# Substitutions in a nanobody modelled against a 2-iminobutanoate/2-iminopropanoate deaminase

The binder covered a surface formed by two loop segments of a 2-iminobutanoate/2-iminopropanoate deaminase from Atribacterota. One segment mixed charged, polar and aliphatic side chains, while the other was short, proline-rich and largely nonpolar. The binder was a nanobody of 125 residues.

Target sequence: MDSIQVVVAGPKNVPYSGALYAGDFIYVSGQVPLDESKQVVGEDIETQTTFVLEKIETLLAKAGANLNHIVKTTVFLTDMKNFSKMNEAYGKKFKDIYPCRSCIEVGQLPAPVLIEIEAIAYFPKK

Starting nanobody sequence: QVQLVESGGGSVQAGGSLRLSCAASGRTISDDNLAWFRQAPGKERENVAVIFVIGEILYYAESVKGRFTISRDNAKNTVYLQMNSLKPEDTAVYYCAASTNRFSFSTKRDAFDYWGQGTQVTVSS

Backbone model:
Amino acid sequence: MDSIQVVVAGPKNVPYSGALYAGDFIYVSGQVPLDESKQVVGEDIETQTTFVLEKIETLLAKAGANLNHIVKTTVFLTDMKNFSKMNEAYGKKFKDIYPCRSCIEVGQLPAPVLIEIEAIAYFPKK
Amino acid sequence: QVQLVESGGGSVQAGGSLRLSCAASGRTISDDNLAWFRQAPGKERENVAVIFVIGEILYYAESVKGRFTISRDNAKNTVYLQMNSLKPEDTAVYYCAASTNRFSFSTKRDAFDYWGQGTQVTVSS
């Protein structure tokens, strides 16, 4: 039975991890465009999308992975009118194979932001 | 009866600092989202800063990031706006506001239920 490894712990006193390694996969909790001071980064969808994917990249790097290992994303938007501009910024971050993706509009995210992205990466142990 | 009363406004030279206070009565604001808005003559009232209860998340308008700080003191039932490096374009009436829906993450004017009467801030060159 393979063990679950914490790659990145969650914030203090919250019931979730930042990233977990289980089997051949890395599971990355949804990221929002908040910096380490809990301030919103960027006013537009392009800036927020770019920042969120860079946060995911940083979390994956702690396990030795990168964005090209992602096989699945879920994109949560507060306004589907941002879909095309989100796609443009999102697409620039993937070079070889685009992940499988769901994209949905939500009523609200748990911050004053336009986007949240969660990810699953395929990264087999050697 | 809920009241929000701003104070600390006044006139200051560009580059100076002011600290605005907003004292609440008739309601404990420790579970409210708290904000500062401003309105310059002939312009729409705009959001300046918000502190959201859930997550302790801070929002600042781009024009004030790095210069203004919103904070609160729950023991004094008061919210503050520290304004540093003031510019003539910061001249406006400043309003504090509270939202009783702690689950809202909106920064729009209509998300806020209680409003102060405003305090004038004037920044001269």
């Amino acid at each position: 039975m393979d063990s679950i490894q914490v790659v990145v712990a969650g914030p203090k006193n919250v019931p979730y991890s930042g990233a977990l390694y289980a089997g051949d996969f890395i599971y990355v909790s949804g990221q929002v465009p908040l910096d380490e001071s809990k301030q919103v980064v960027g006013e537009d969808i392009e800036t927020q999308t770019t920042f969120v994917l860079e946060k995911i990249e940083t979390l994956l790097a702690k396990a030795g992975a990168n964005l090209n290992h992602i096989v699945k994303t879920t994109v949560f938007l507060t306004d589907m009118k941002n879909f095309s501009k989100m796609n443009e910024a999102y697409g620039k971050k993937f070079k070889d194979i685009y992940p499988c993706r769901s994209c949905i509009e939500v009523g609200q995210l748990p911050a004053p932001v336009l986007i949240e992205i969660e990810a699953i990466a395929y990264f087999p142990k050697k | 009866q809920v009241q929000l009363v701003e104070s600390g406004g006044g006139s200051v030279q560009a580059g100076g600092s002011l600290r605005l206070s907003c004292a609440a009565s008739g309601r404990t604001i420790s579970d409210d989202n708290l904000a500062w808005f401003r309105q310059a003559p002939g312009k729409e009232r705009e959001n300046v800063a918000v502190i959201f209860v859930i997550g302790e998340i801070l929002y600042y308008a781009e024009s004030v990031k790095g210069r203004f700080t919103i904070s609160r003191d729950n023991a004094k039932n008061t919210v503050y706006l520290q304004m540093n490096s003031l510019k003539p374009e910061d001249t406006a009436v400043y309003y504090c506001a509270a939202s009783t829906n702690r689950f809202s993450f909106s920064t729009k004017r209509d998300a806020f239920d209680y409003w102060g009467q405003g305090t004038q801030v004037t920044v001269s060159s």

Residues are numbered sequentially along each chain, without an antibody numbering scheme. The first target segment spanned Leu34 to Glu43, and the second Gln108 to Pro112. The nanobody met them with its CDR2 and CDR3 loops and a few framework residues.

Every structure and effect described here was computed, with each outcome reflecting how a predicted interface was rated, and none was measured. All substitutions were in the nanobody. Each mutant was built on the running best, initially the starting design, and compared with it.

## 1. Positions 57 and 58

Changing isoleucine 57 to threonine and leucine 58 to glutamine, both in CDR2, gave a mutant that ranked far worse. Ile57 had rested against target Leu34, Ala111 and Pro112, bridging the two segments. Leu58 had lain against target Gln39 and shared a backbone hydrogen bond with Lys38. The mutant could not be placed reliably on the target, perhaps because polar side chains suited these contacts poorly.

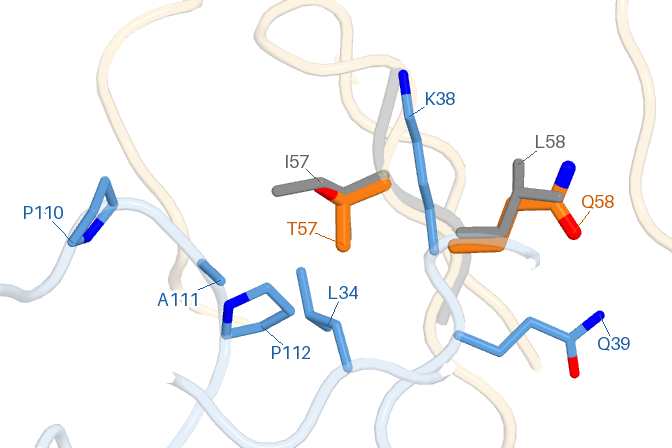
Isoleucine 57 to threonine and leucine 58 to glutamine near target Leu34, Lys38, Gln39, Ala111 and Pro112, with old side chains gray, new ones orange and target residues blue. Dashes in these pictures mark polar contacts in a single prediction; the text counts only contacts that most of the models share.

## 2. Positions 103 and 109

With phenylalanine 103 to tyrosine and arginine 109 to leucine in CDR3, the design ranked about the same, and neither substitution was kept. Residue 103 retained its hydrogen bond to target Gln108, made through the binder's backbone and so needing no particular side-chain group. Binder residue 109 had no consistent target contact before or after.

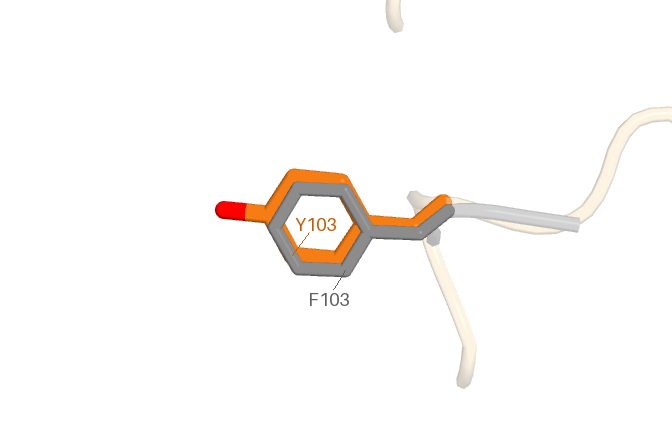
Phenylalanine 103 to tyrosine, with no target residue close enough to be drawn.

## 3. Positions 56 and 103

The mutant combining glutamate 56 to arginine with phenylalanine 103 to leucine came out far behind in the prediction. Glu56, in CDR2, had only grazed target Lys38, and Phe103 had held the backbone bond to Gln108. No dependable complex emerged. A positive charge beside the lysine or the loss of the ring at 103 could have been responsible.

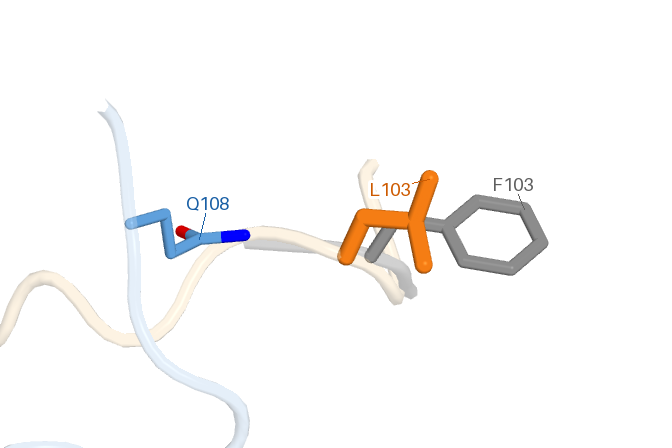
Phenylalanine 103 to leucine near target Gln108, with the mutant laid onto the earlier design's pose.

## 4. Positions 59 and 103

Tyrosine 59 to arginine, together with phenylalanine 103 to valine, ranked far worse. The CDR2 ring of Tyr59 had covered target Val40, a nonpolar contact for which a flexible, charged arginine was probably a poor replacement. Valine also removed the ring from the residue bonded to target Gln108. The mutant's placement was too uncertain to assign new contacts.

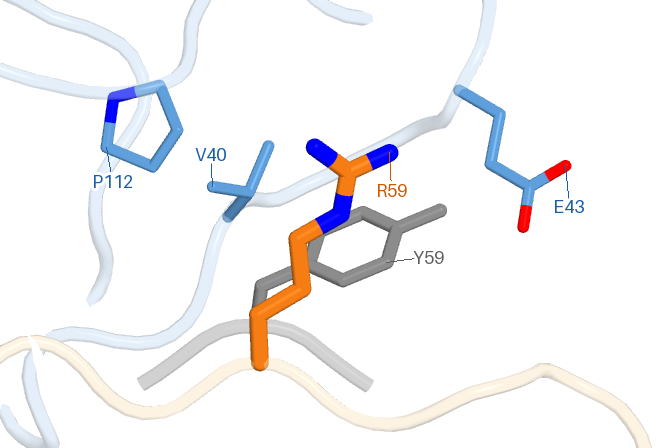
Tyrosine 59 to arginine near target Val40, Glu43 and Pro112.

## 5. Positions 57 and 59

Substituting isoleucine 57 to valine and tyrosine 59 to leucine left the design far behind in the prediction. Both new side chains were nonpolar but smaller, and the mutant found no well-defined position. Hydrophobicity alone thus seemed insufficient to maintain the contacts with target Leu34, Ala111 and Pro112 at position 57 and with Val40 at position 59.

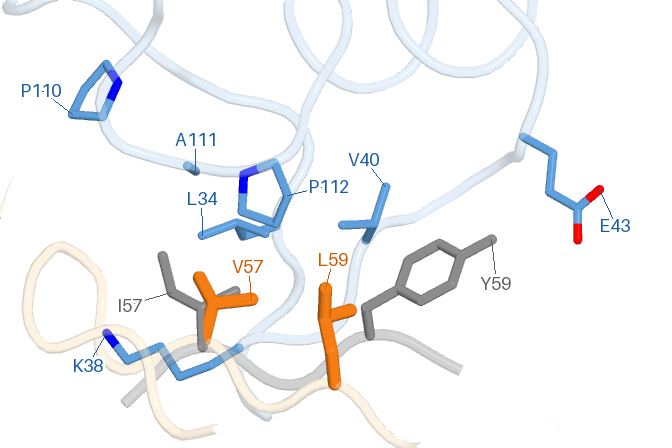
Isoleucine 57 to valine and tyrosine 59 to leucine near target Leu34, Val40, Ala111 and Pro112.

## 6. Positions 103 and 104

When phenylalanine 103 to tyrosine was paired with serine 104 to proline, the mutant ranked far worse. Ser104 had made only slight contact with target Gln108, yet no reliable complex was obtained. Since mutant 2 had tolerated Tyr103, proline was the likelier cause. It restricts the backbone and lacks an amide hydrogen, and here it sat between Gln108's two backbone partners, binder residues 103 and 105.

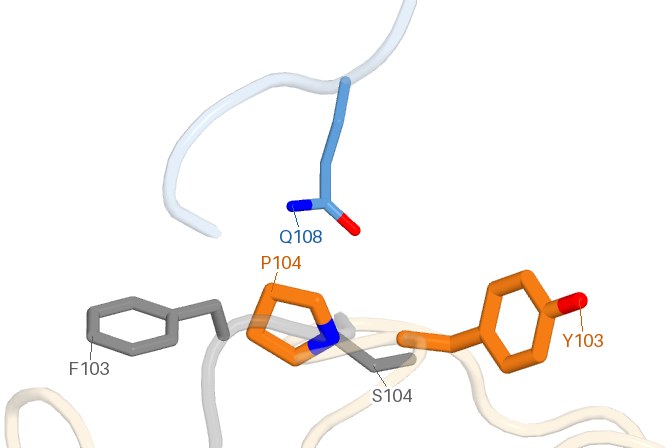
Phenylalanine 103 to tyrosine and serine 104 to proline near target Gln108, with the mutant laid onto the earlier design's pose.

## 7. Positions 103 and 106

Phenylalanine 103 to tyrosine with serine 106 to threonine ranked better, and this mutant became the running best. Tyr103 kept the backbone bond to target Gln108. Ser106 had brushed the same glutamine, whereas Thr106 made no lasting contact. These contacts did not explain the gain.

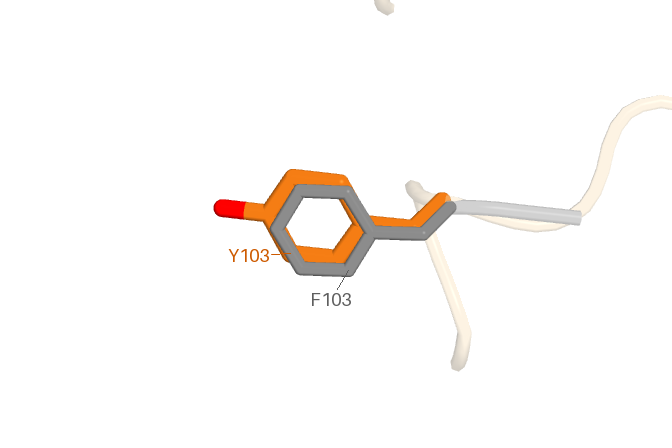
Phenylalanine 103 to tyrosine, with no target residue near enough to appear.

## 8. Positions 57 and 105

The pair isoleucine 57 to tryptophan and phenylalanine 105 to valine came out far behind the new running best. Phe105, in CDR3, had lain along target Gln108, Pro110 and Ala111, with a backbone bond to Gln108. The mutant had no trustworthy placement. Tryptophan may have crowded the space by target Leu34, Ala111 and Pro112, or valine may have covered too little of the proline-rich segment.

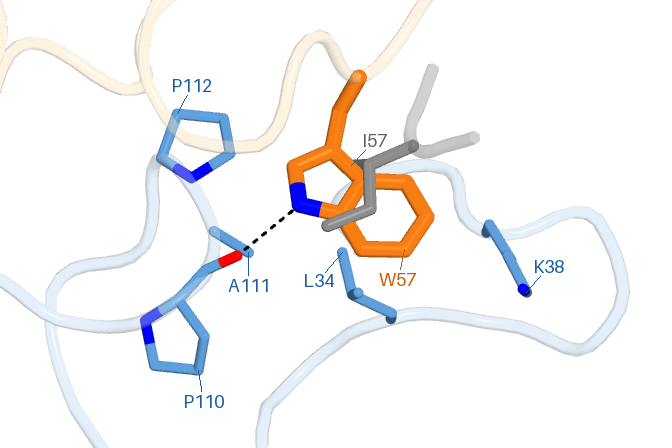
Isoleucine 57 to tryptophan near target Leu34, Lys38, Pro110, Ala111 and Pro112.

## 9. Positions 55 and 56

A mutant carrying glycine 55 to serine and glutamate 56 to glycine ranked far worse. In the running best, Glu56 formed a salt bridge with target Lys38, and Gly55 lightly touched that lysine. The complex was no longer well defined. Losing the charge pair was one plausible reason, and moving the flexible glycine within CDR2 was another.

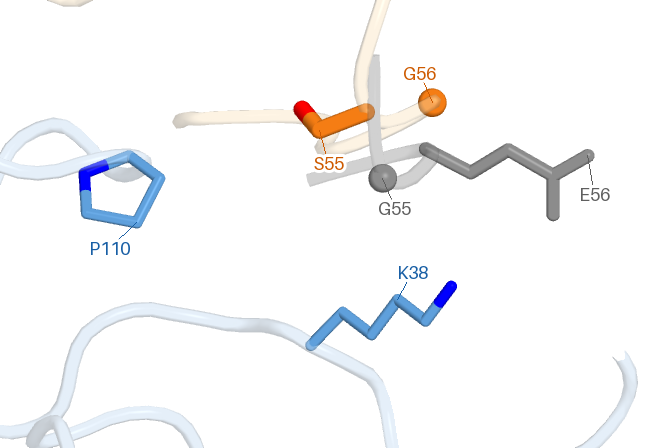
Glycine 55 to serine and glutamate 56 to glycine near target Lys38 and Pro110.

## 10. Positions 59 and 107

Tyrosine 59 to glycine and threonine 107 to isoleucine together put the design far behind in the prediction. Glycine removed the entire side chain that had covered target Val40, while Thr107, in CDR3, had only skimmed Pro112. No reliable arrangement remained, and the larger contact lost at 59 was the more obvious suspect.

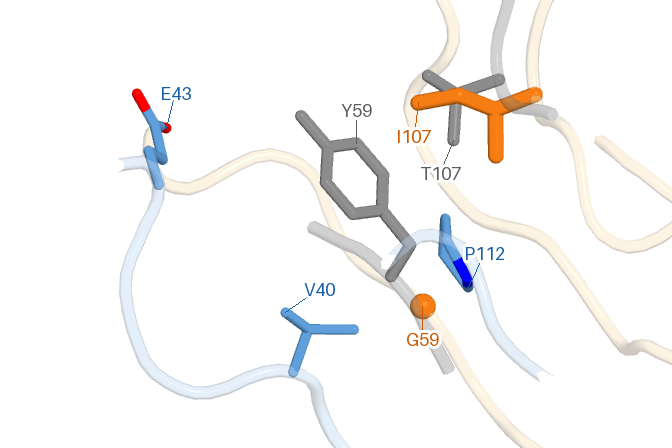
Tyrosine 59 to glycine and threonine 107 to isoleucine near target Val40, Glu43 and Pro112.

## 11. Positions 57 and 58

With isoleucine 57 to leucine and leucine 58 to tyrosine, the mutant ranked far worse. Leu57 kept target Ala111 but exchanged Leu34 and Pro112 for Lys38. Leu58 had paired its backbone with those of target Lys38 and Val40, whereas the Tyr58 backbone bonded to Gln39 instead. Binder Tyr59 gained contact with target Pro112. The pattern suggested that CDR2 had shifted at the cost of its backbone pairing.

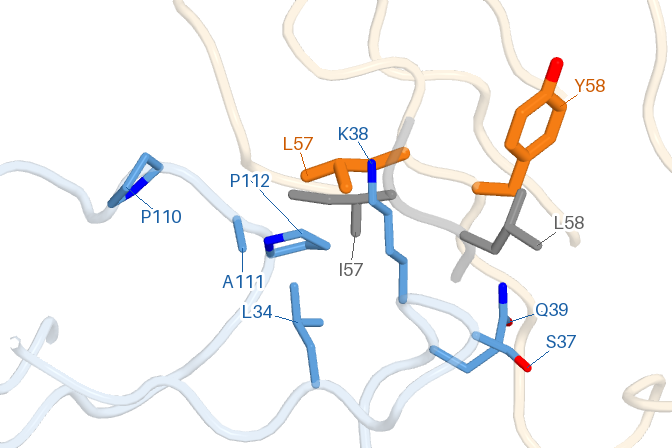
Isoleucine 57 to leucine and leucine 58 to tyrosine near target Leu34, Lys38, Gln39, Ala111 and Pro112.

## 12. Positions 57 and 59

The combination of isoleucine 57 to methionine and tyrosine 59 to phenylalanine ranked worse. Met57 still reached target Leu34, Ala111 and Pro112, and Phe59 still covered Val40. The unchanged partners did not account for the decline, although methionine's flexibility or the smaller side chain at 59 may have loosened the fit.

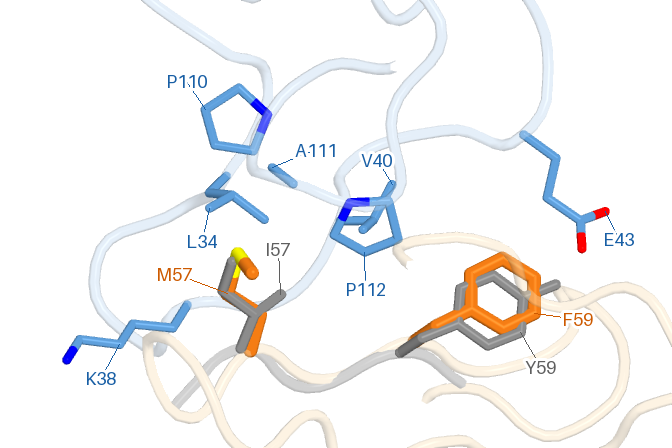
Isoleucine 57 to methionine and tyrosine 59 to phenylalanine near target Leu34, Val40, Ala111 and Pro112.

## 13. Positions 57 and 105

Introducing isoleucine 57 to aspartate and phenylalanine 105 to tryptophan gave a mutant that came out far behind. Its position on the target was unresolved. Aspartate brought a charge to the nonpolar patch of target Leu34, Ala111 and Pro112, where burial would be costly. Tryptophan may also have been too bulky beside target Gln108, Pro110 and Ala111.

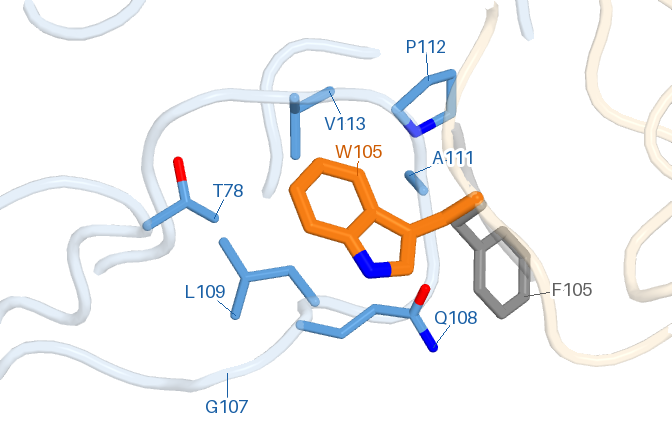
Phenylalanine 105 to tryptophan near target Gln108, Leu109, Ala111 and Pro112, with the mutant laid onto the earlier design's pose.

## 14. Positions 59 and 105

Tyrosine 59 to phenylalanine plus phenylalanine 105 to tyrosine ranked worse. Tyr105 retained the earlier contacts and added target Pro112, but Phe59 only grazed Val40 and Pro112. Phe59 had now appeared in two lower-ranked mutants, which suggested a cost at that position without isolating it.

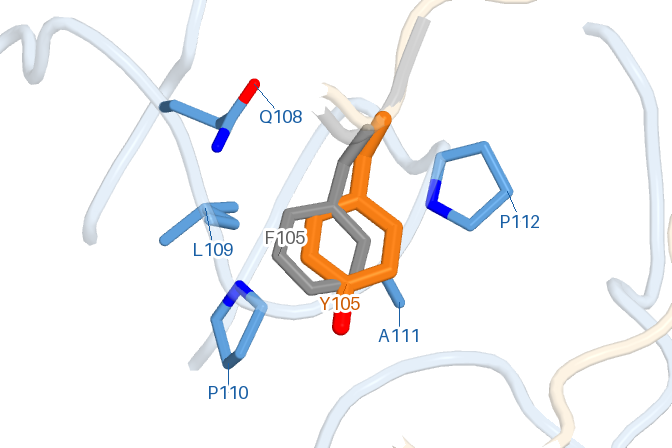
Phenylalanine 105 to tyrosine near target Gln108, Pro110, Ala111 and Pro112.

## 15. Positions 104 and 107

Changing serine 104 to tyrosine and threonine 107 to isoleucine brought the design out ahead in the prediction, and both were carried forward. As before, residue 104 only brushed target Gln108 and residue 107 only brushed Pro112, so the contacts left the gain unexplained. The tolerance of Ile107 here pointed to Gly59 as the problem in mutant 10.

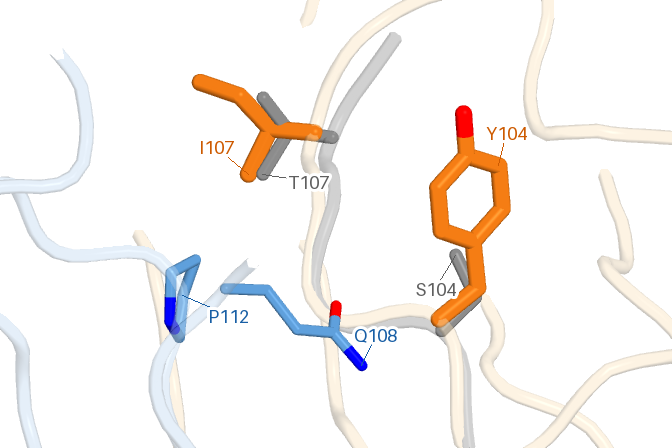
Serine 104 to tyrosine and threonine 107 to isoleucine near target Gln108 and Pro112.

## 16. Positions 52 and 55

The CDR2 substitutions phenylalanine 52 to proline and glycine 55 to aspartate ranked far worse than the updated running best. Phe52 had rested on target Pro112, and the Gly55 backbone had hydrogen-bonded to Lys38. The mutant could not be positioned with any certainty. It had lost an aromatic contact, and either substitution could have distorted the loop.

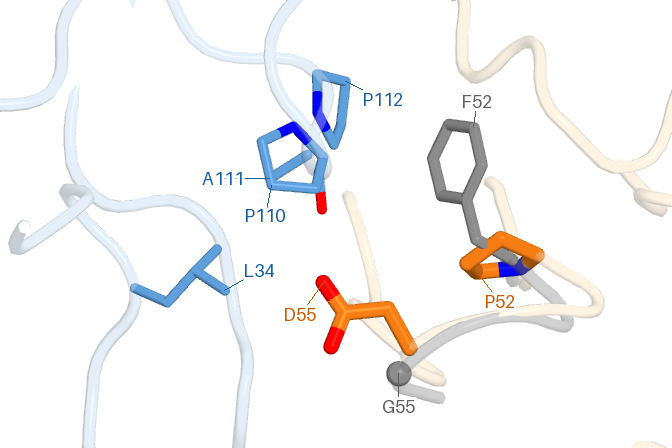
Phenylalanine 52 to proline and glycine 55 to aspartate near target Leu34, Pro110, Ala111 and Pro112, with the mutant laid onto the earlier design's pose.

## 17. Positions 56 and 105

Glutamate 56 to leucine, made alongside phenylalanine 105 to leucine, came out far behind. The salt bridge to target Lys38 gave way to a glancing contact, while Leu105 kept the backbone bond and the contacts with target Gln108, Pro110 and Ala111. The lost charge pair was the clearest change, though leucine may also have covered that segment less fully than a ring.

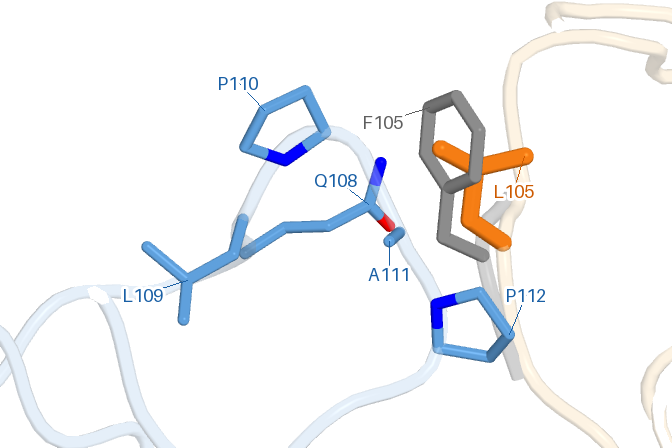
Phenylalanine 105 to leucine near target Gln108, Pro110, Ala111 and Pro112.

## 18. Positions 59 and 106

With tyrosine 59 to tryptophan and threonine 106 to serine, the mutant ranked better and became the running best. Trp59 stayed on target Val40 but lacked the hydrogen bond that Tyr59 had made to Glu43 in the preceding best design. Ser106, the starting residue, lost the threonine's faint contact with target Pro112, which binder Phe105 now reached. A broader ring over Val40 may have helped, but the two substitutions were not separated.

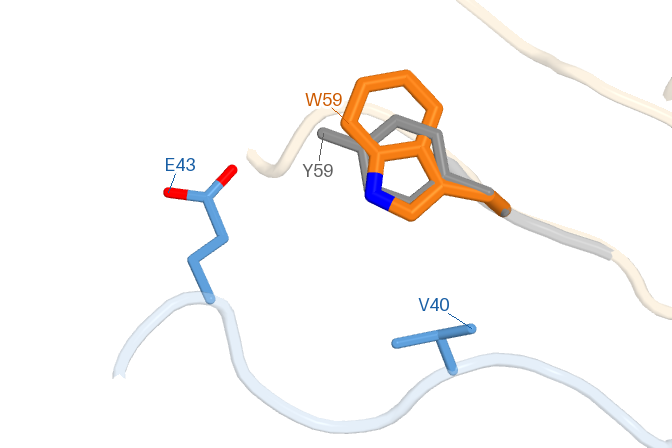
Tyrosine 59 to tryptophan near target Val40 and Glu43.

## The final design and the target's preferences

Mutant 18 was the best design overall. It ranked far better than the start, and its interface was predicted with confidence. It differed from the start by Trp59, Tyr103, Tyr104 and Ile107.

Final nanobody sequence: QVQLVESGGGSVQAGGSLRLSCAASGRTISDDNLAWFRQAPGKERENVAVIFVIGEILWYAESVKGRFTISRDNAKNTVYLQMNSLKPEDTAVYYCAASTNRYYFSIKRDAFDYWGQGTQVTVSS

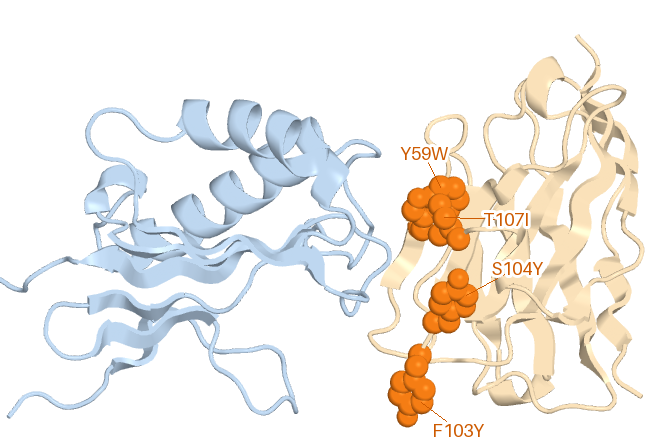
The final complex, with the target pale blue, the binder pale orange and the side chains that differ from the start shown as orange spheres.

Because substitutions came in pairs, preferences at single positions remained inferences. Along the first target segment, the predictions favored binder Leu58 pairing its backbone with Lys38 and Val40, and a large aromatic side chain, tryptophan or tyrosine, at binder position 59 over Val40. They also favored keeping Gly55 and the acidic Glu56 near target Lys38, although that salt bridge was not among the main final contacts. In the framework, Tyr60 lay against target Gln39, Lys65 bonded to the Val40 backbone, and Glu62 sat close to the like-charged Glu43. None of these three was varied.

Around the proline-rich segment, the predictions favored nonpolar side chains of particular shapes: binder Phe52 on target Pro112, Ile57 among Leu34, Ala111 and Pro112, and Phe105 along Pro110 to Pro112. Binder residues 103 and 105 held target Gln108 through their backbones, and only mutants with an aromatic residue at 103 held or improved their rank. Peripheral CDR3 positions 104, 106 and 107 allowed some variation.

The predictions argued against proline at binder position 52 or 104, a small or charged side chain at 59, and loss of the acid at 56. They were most consistent at positions 57 and 105, where every mutant that replaced the isoleucine or the phenylalanine ranked lower, even when the substitution was conservative.